A lone histidine sits near the start of a helix in the binding site of this target, a winged helix-turn-helix DNA-binding domain protein from Mukerjeevirus. An 89-residue minibinder meets the site with two strands and a helix.

Target: MGKLTFPQQRLLQNFRTVENSGNKMGILKPHLIYIAESLVEKGYLNYVAQGRYELATKFFNKESP

Starting binder: GIRYFDPRLERELKRAIRKYLKKKGKKDFSILILPAPAEYDKNGNVTLYDYIVFILGVKLSQKIYDEINEIIDKVDREFRARMAAKNNQ

The two are predicted to dock like this:
């Protein structure tokens, strides 16, 4: 079972911070790309275009009681 | 301390992006810039922060995002050049 590394958790948390605003796409600076790609491989983010990623749909504001 | 970016860089980025989006007829948007770990050592400690730009309250085409990315790169590069000049003191 692959746990997220600290940088992966922090990057993912940034996307979760905006999930309630209806926006899921972030423009990433180059140093973050390798971290974002690892999150895509694990299914947490979707690749949109070069330098642009979004939170995968399973992480949109859908917490259940 | 850690230097991920200067409040002046944040202000310059927001100003440039806001000006561009208003020229494109966009209204009622906001810009959020968040720090994010960019580099870490073998022990998992963060050694460099970078940032992510979110444009909230508006849907934008891929072409507009490409142009915004170019704006970010230009403003960041020029800001870093100014900071490098100061570090020569």
């Amino acid at each position: 079972m692959g746990k997220l590394t600290f940088p992966q958790q922090r990057l993912l948390q940034n996307f979760r911070t905006v999930e309630n605003s209806g926006n899921k796409m972030g423009i990433l600076k180059p140093h973050l790309i390798y971290i974002a790609e690892s999150l895509v491989e694990k299914g947490y983010l979707n690749y949109v275009a070069q330098g642009r990623y979004e939170l995968a749909t399973k992480f949109f504001n859908k917490e259940s009681p | 301390g850690i230097r991920y970016f200067d409040p002046r860089l944040e202000r310059e980025l927001k100003r440039a992006i806001r000006k561009y989006l208003k020229k494109k007829g966009k209204k009622d948007f906001s810009i959020l810039i968040l720090p994010a770990p960019a580099e870490y050592d073998k022990n998992g400690n963060v050694t460099l922060y970078d940032y992510i730009v979110f444009i909230l309250g508006v849907k934008l085409s891929q072409k507009i995002y490409d142009e915004i990315n170019e704006i970010i790169d230009k403003v960041d590069r020029e800001f870093r050049a100014r900071m490098a000049a100061k570090n020569n003191q």

All structures and binding outcomes here are computed, and none is measured. Each mutant is built on and compared with the working design, the best so far. Mutated residues always belong to the binder, and the residues they contact to the target.

## Mutant 1

Problem: Ala38 in strand 1 touches His31, and its backbone hydrogen-bonds to Tyr34. Asp50 in strand 2 hydrogen-bonds to His31 and touches Lys29 and Leu32. What is the predicted binding outcome of A38S+D50L?

Solution: A large reduction, with no reliable complex. Leucine may fit poorly beside polar Lys29 and His31, but either mutation could be responsible.

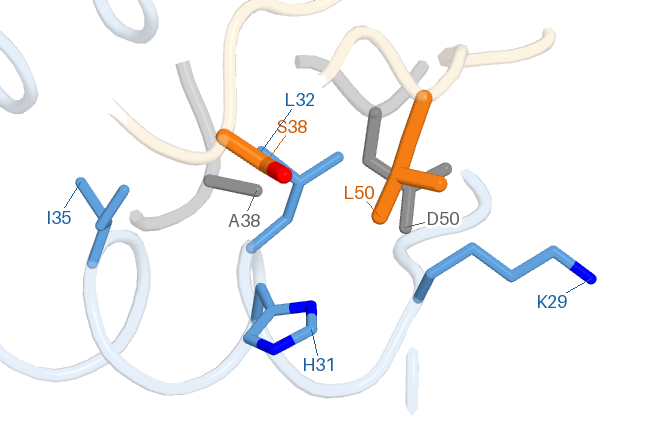
A38S+D50L, with old side chains gray, new ones orange, and target Lys29, His31 and Leu32 blue. Only one of the repeated predictions is pictured each time, with dashes for its possible hydrogen bonds; the text counts only contacts that most of the models share.

## Mutant 2

Problem: Tyr40 in strand 1 rests on Pro7, while loop residue Lys42 has no lasting contact. Is Y40M+K42E predicted to bind better?

Solution: Yes, predicted better, and it becomes the working design. Met40 reaches both Phe6 and Pro7, while binder Pro37 gains Phe6 and binder Asn69 gains Ile27. Flexible methionine may suit this nonpolar patch, though K42E could contribute.

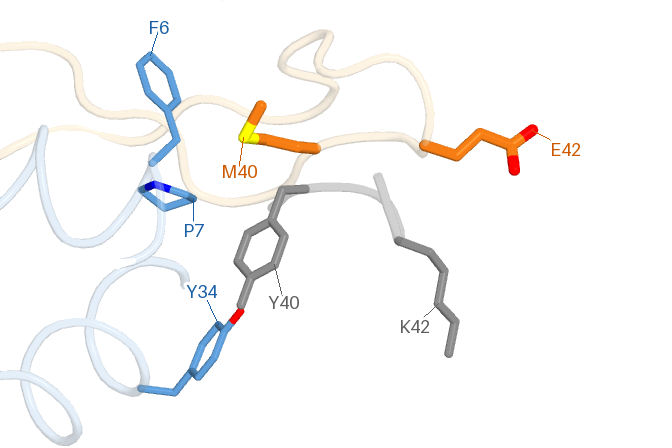
Y40M+K42E with target Phe6, Pro7 and Tyr34.

## Mutant 3

Problem: Ala36 in strand 1 lies against Leu32. What is the expected effect of A36F?

Solution: It is expected to diminish binding greatly. The ring touches Pro7, Arg10, Leu11, Leu32 and Ile35, but binder Ala38 and Asp50 lose contacts with His31, and binder Met40 leaves Pro7. The bulk probably wedges the surfaces apart.

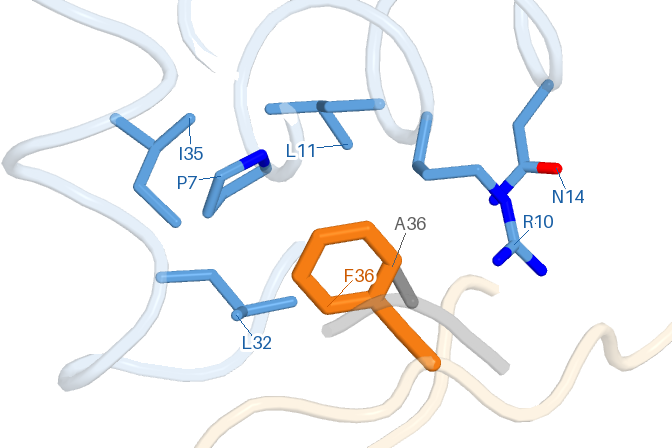
A36F with target Arg10, Leu11, Leu32 and Ile35.

## Mutant 4

Problem: Leu34 in strand 1 touches Asn14. Phe54 in strand 2 fills a pocket of Asn14, Phe15, Val18, Met25 and Gly26. What outcome is predicted for L34E+F54P?

Solution: A large reduction, with no dependable placement. Proline removes the aromatic ring and disfavors strands, a plausible cause, although the new charge may also hurt.

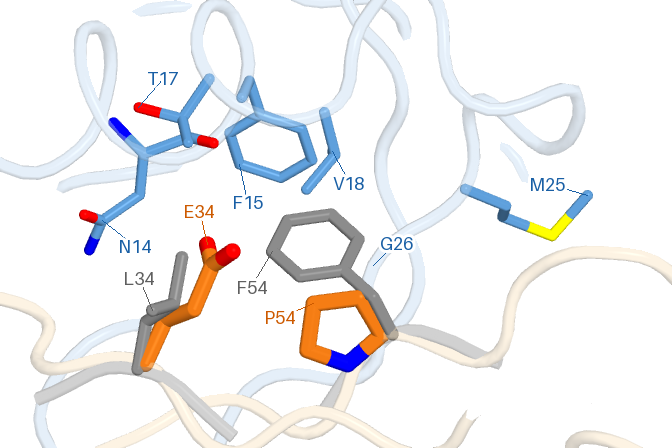
L34E+F54P laid onto the earlier pose, with target Asn14, Phe15 and Val18.

## Mutant 5

Problem: Phe54 occupies that pocket. Asp66 in helix 2, originally paired with Arg52, now has no stable partner. Is F54Y+D66Q predicted to be the better binder?

Solution: No, predicted worse. Tyr54 hydrogen-bonds to the Phe15 backbone and keeps the pocket contacts except Asn14. That bond may not repay burying a hydroxyl, but D66Q could share the blame.

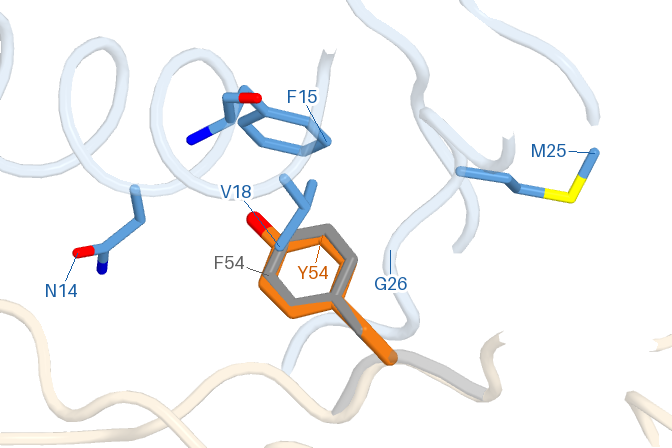
F54Y with target Phe15, Val18 and Met25.

## Mutant 6

Problem: Asp50 touches Lys29 and Leu32 and hydrogen-bonds to His31. Asp73 in helix 2 forms a salt bridge with Lys29. How is D50S+D73N expected to affect binding?

Solution: No real effect is expected. Ser50 keeps only Leu32, Asn73 hydrogen-bonds to Lys29, and binder Tyr51 loses its backbone bond to Lys29. Compact polar replacements apparently suffice, but they are not carried forward.

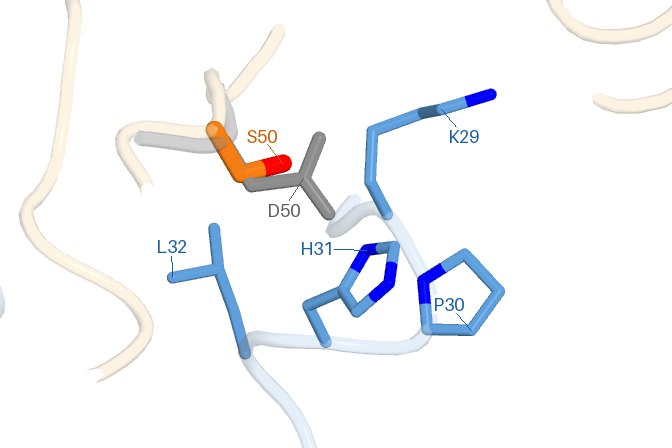
D50S with target Lys29, His31 and Leu32.

## Mutant 7

Problem: Tyr51 in strand 2 lies against Lys29, their backbones hydrogen-bonded, and Phe54 sits in the pocket. What is the computed outcome of Y51E+F54Y?

Solution: A large reduction, leaving the binding mode uncertain. F54Y fares less badly alongside D66Q, suggesting that losing the Tyr51 ring adds harm, even though glutamate could attract lysine.

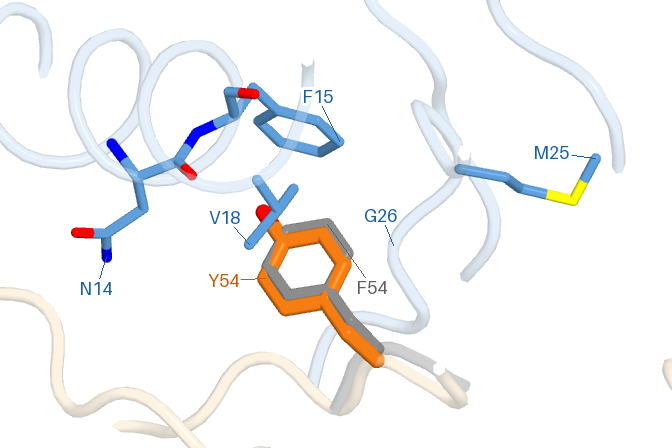
F54Y with target Asn14, Phe15 and Gly26.

## Mutant 8

Problem: Asp50 bonds to His31, and Phe54 lies among Phe15, Val18 and Met25. Is D50M+F54L predicted to improve binding?

Solution: No, predicted far worse, with no trustworthy complex. Methionine may crowd His31, or leucine may underfill the pocket.

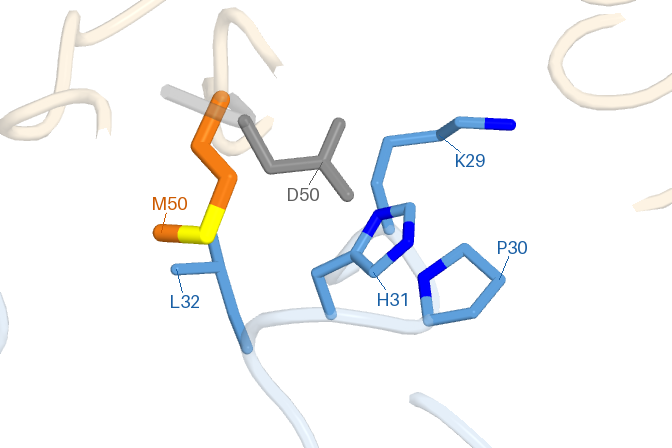
D50M laid onto the earlier pose, with target Lys29, His31 and Leu32.

## Mutant 9

Problem: Phe54 spans the pocket, and Asn69 in helix 2 touches Ile27. What effect is expected from F54A+N69L?

Solution: Much weaker binding is expected. Leu69 still meets Ile27, but Ala54 reaches only Val18. Strand 2 loses contacts with Gly26 and the Lys29 backbone, though binder Leu56 gains Asn23. The emptied pocket is the likelier cause.

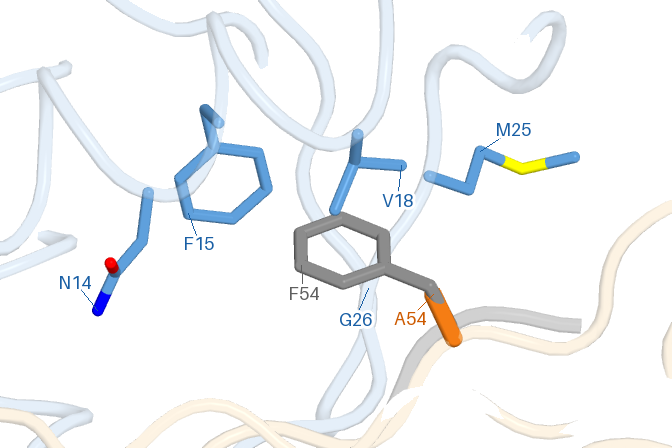
F54A with target Phe15, Val18 and Met25.

## Mutant 10

Problem: Ala36 touches Leu32, and Phe54 occupies the Phe15 pocket. What is the modelled outcome of A36Q+F54L?

Solution: A large reduction, and no convincing arrangement emerges. Glutamine may be too large for its place, leucine too small, or both.

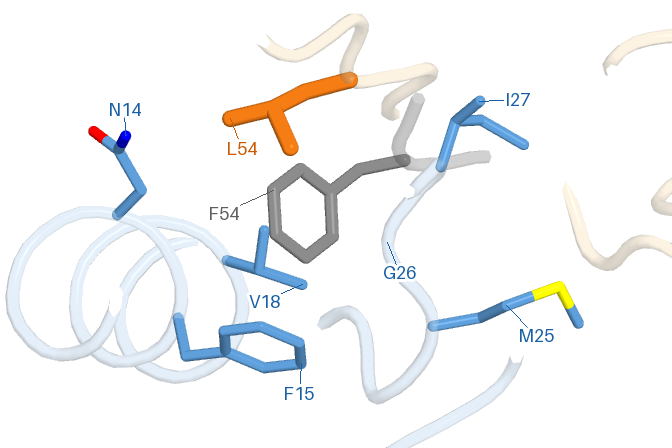
F54L with target Phe15, Val18 and Met25.

## Mutant 11

Problem: Asp66 in helix 2 makes no persistent contact. Is D66P predicted to bind better?

Solution: Yes, predicted better, and it becomes the working design. Pro66 also lacks a regular partner, so contacts do not explain the gain.

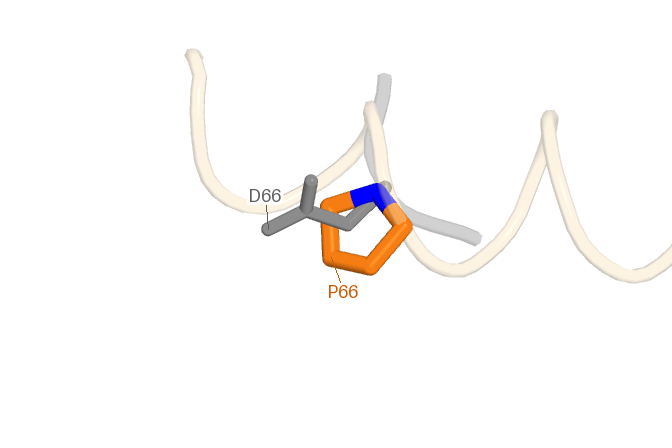
D66P, with the old binder laid onto the new pose and no target residue close enough to draw.

## Mutant 12

Problem: Tyr51 pairs with Lys29, and Gln62 in helix 2 hydrogen-bonds to Arg52. What is the expected effect of Y51D+Q62D?

Solution: Binding is expected to fall sharply, and the binder has no reliable placement. Aspartate lacks tyrosine's packing surface and suits strands poorly, which may outweigh any attraction to these basic residues. The share of Q62D is unknown.

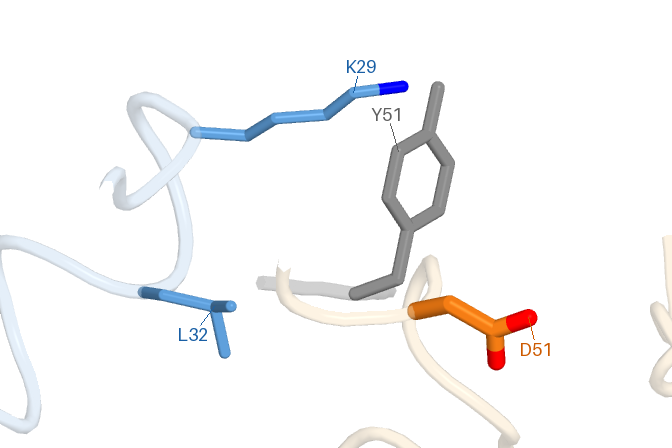
Y51D with target Lys29 and Leu32.

## Mutant 13

Problem: Loop residue Leu60 has no lasting target contact. What outcome is predicted for L60E?

Solution: A reduction. Yet Glu60 forms a salt bridge with Arg52, and binder Tyr65 gains a hydrogen bond to the Gln50 backbone. These gains leave the result unexplained; perhaps leucine supports the binder's own fold.

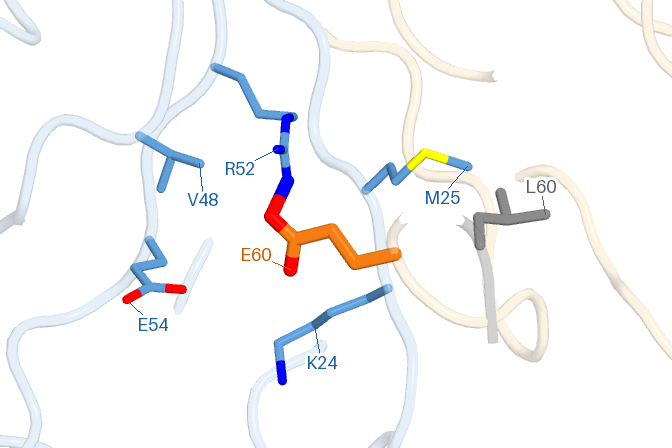
L60E, with the old binder laid onto the new pose, and target Lys24, Met25 and Arg52.

## Mutant 14

Problem: In helix 2, Tyr65 covers Met25 and Ile27, while Asn69 grazes Ile27. Is Y65N+N69L predicted to be the better binder?

Solution: No, predicted far worse. Asn65 touches Met25 and Arg52, and Leu69 touches Ile27 and Gln50, but binder Asp73 loses its salt bridge to Lys29. Removing the ring from this nonpolar surface may shift the helix, though neither mutation is tested alone.

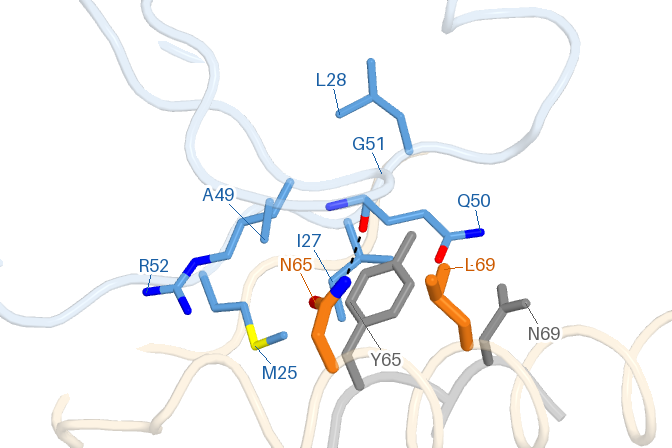
Y65N+N69L with target Met25, Ile27, Gln50 and Arg52.

## Mutant 15

Problem: Asn69 only brushes Ile27, and its helix neighbor Glu70 has no stable contact. How is N69Q+E70K expected to affect binding?

Solution: It is expected to enhance binding, and becomes the working design. Gln69 lies against Ile27 and Arg52 and hydrogen-bonds to Arg52 and the Gln50 backbone. Longer reach probably helps, although Lys70, still without a partner, could act indirectly.

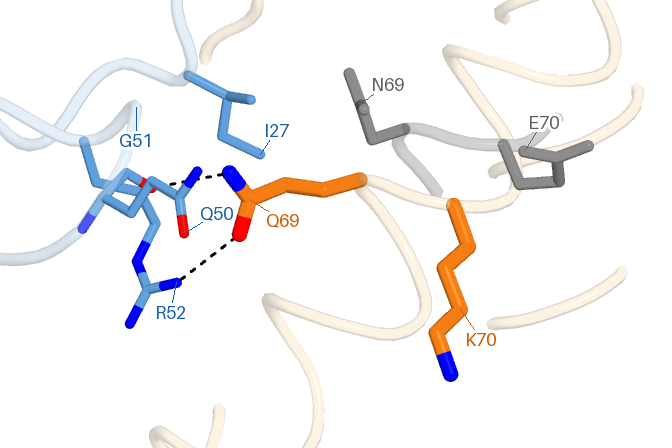
N69Q+E70K with target Ile27, Gln50 and Arg52.

## Mutant 16

Problem: Ala36 rests on Leu32. What is the predicted binding outcome of A36S?

Solution: No meaningful shift, so alanine stays. Ser36 keeps Leu32 and adds a hydrogen bond to Asn14. Serine seems small enough to fit, while its bond may merely replace one to water.

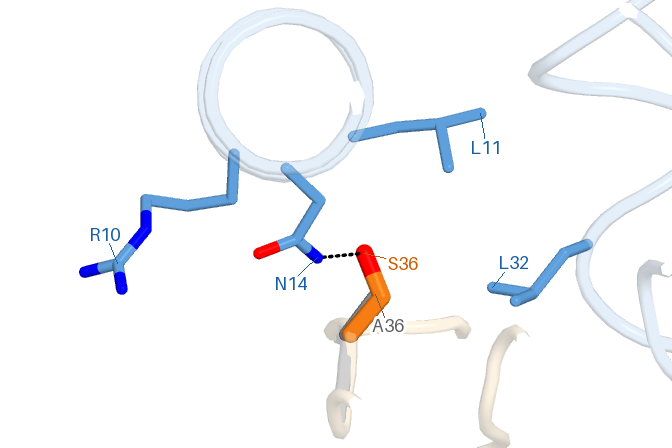
A36S with target Asn14 and Leu32.

## Mutant 17

Problem: Gln69 touches Ile27 and hydrogen-bonds to Gln50 and Arg52. Is Q69M predicted to bind better?

Solution: No, predicted comparable, so glutamine stays. Met69 lies against Ile27 and Arg52 without the hydrogen bonds, suggesting that reach and packing matter more here than polarity.

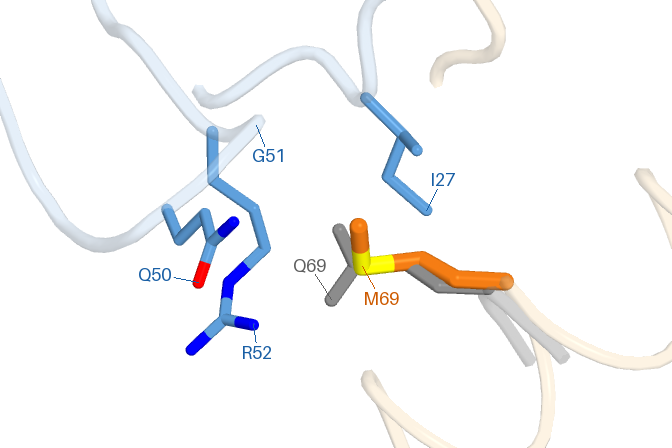
Q69M with target Ile27, Gln50 and Arg52.

## Mutant 18

Problem: Leu34 touches Asn14 and Thr17, while Asp50 hydrogen-bonds to the side chain and backbone of His31. What effect is expected from L34T+D50W?

Solution: Greatly diminished binding is expected. Thr34 keeps only Asn14. Trp50 touches Lys29, His31 and Leu32 without hydrogen bonds, and binder Tyr51 loses its backbone bond to Lys29. The Ser50 mutant tolerates losing these same bonds, so tryptophan's bulk or L34T is the likelier cause.

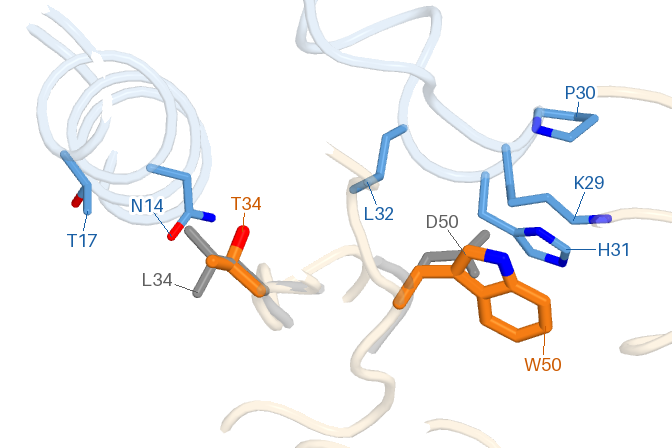
L34T+D50W with target Asn14, Thr17, Lys29 and His31.

## Mutant 19

Problem: Ile52 in strand 2 nestles among Asn14, Phe15, Gly26 and Leu28, and Gln69 engages Ile27, Gln50 and Arg52. What is the computed outcome of I52A+Q69N?

Solution: A large reduction. Ala52 retains only Leu28, and Asn69 just skims Ile27 and Gln50. Earlier working designs tolerate Asn69, so a cavity at position 52 probably adds to the loss.

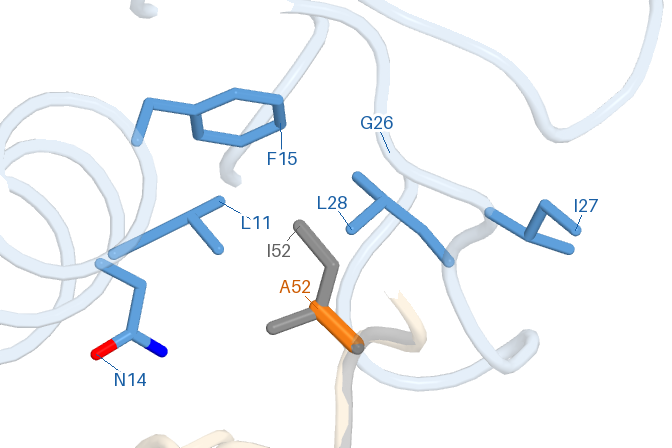
I52A with target Asn14, Phe15, Gly26 and Leu28.

## What the target favors

The best design is mutant 15, carrying Y40M+K42E+D66P+N69Q+E70K. It is predicted to bind far better than the start, with a confidently modelled interface.

Final binder: GIRYFDPRLERELKRAIRKYLKKKGKKDFSILILPAPAEMDENGNVTLYDYIVFILGVKLSQKIYPEIQKIIDKVDREFRARMAAKNNQ

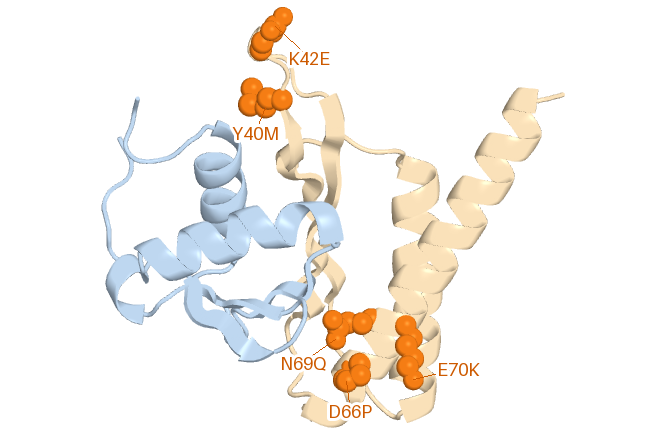
The final complex, with the target pale blue, the binder pale orange and side chains that differ from the start as orange spheres.

The predictions favor a binder strand that pairs its backbone with target Ile27 and Lys29, through Val53 and Tyr51, while setting Ile52 and Phe54 against the surface around target Phe15. Every mutant replacing Phe54, Ile52 or Tyr51 fares worse, though each carries a second mutation.

Around this core, they favor a small side chain at binder position 36 and a compact polar one at 50, beside target His31. Methionine at 40 appears to suit target Phe6 and Pro7. On the binder's helix, tyrosine at 65 and long, unbranched glutamine or methionine at 69 cover target Met25, Ile27 and Arg52, while proline at 66 helps for unclear reasons.

The predictions argue against bulk at binder positions 36 and 50, smaller side chains at 52, 54 and 65, and acidic residues at 51 and 60. Extra contacts alone do not ensure better predicted binding, especially when they displace existing ones.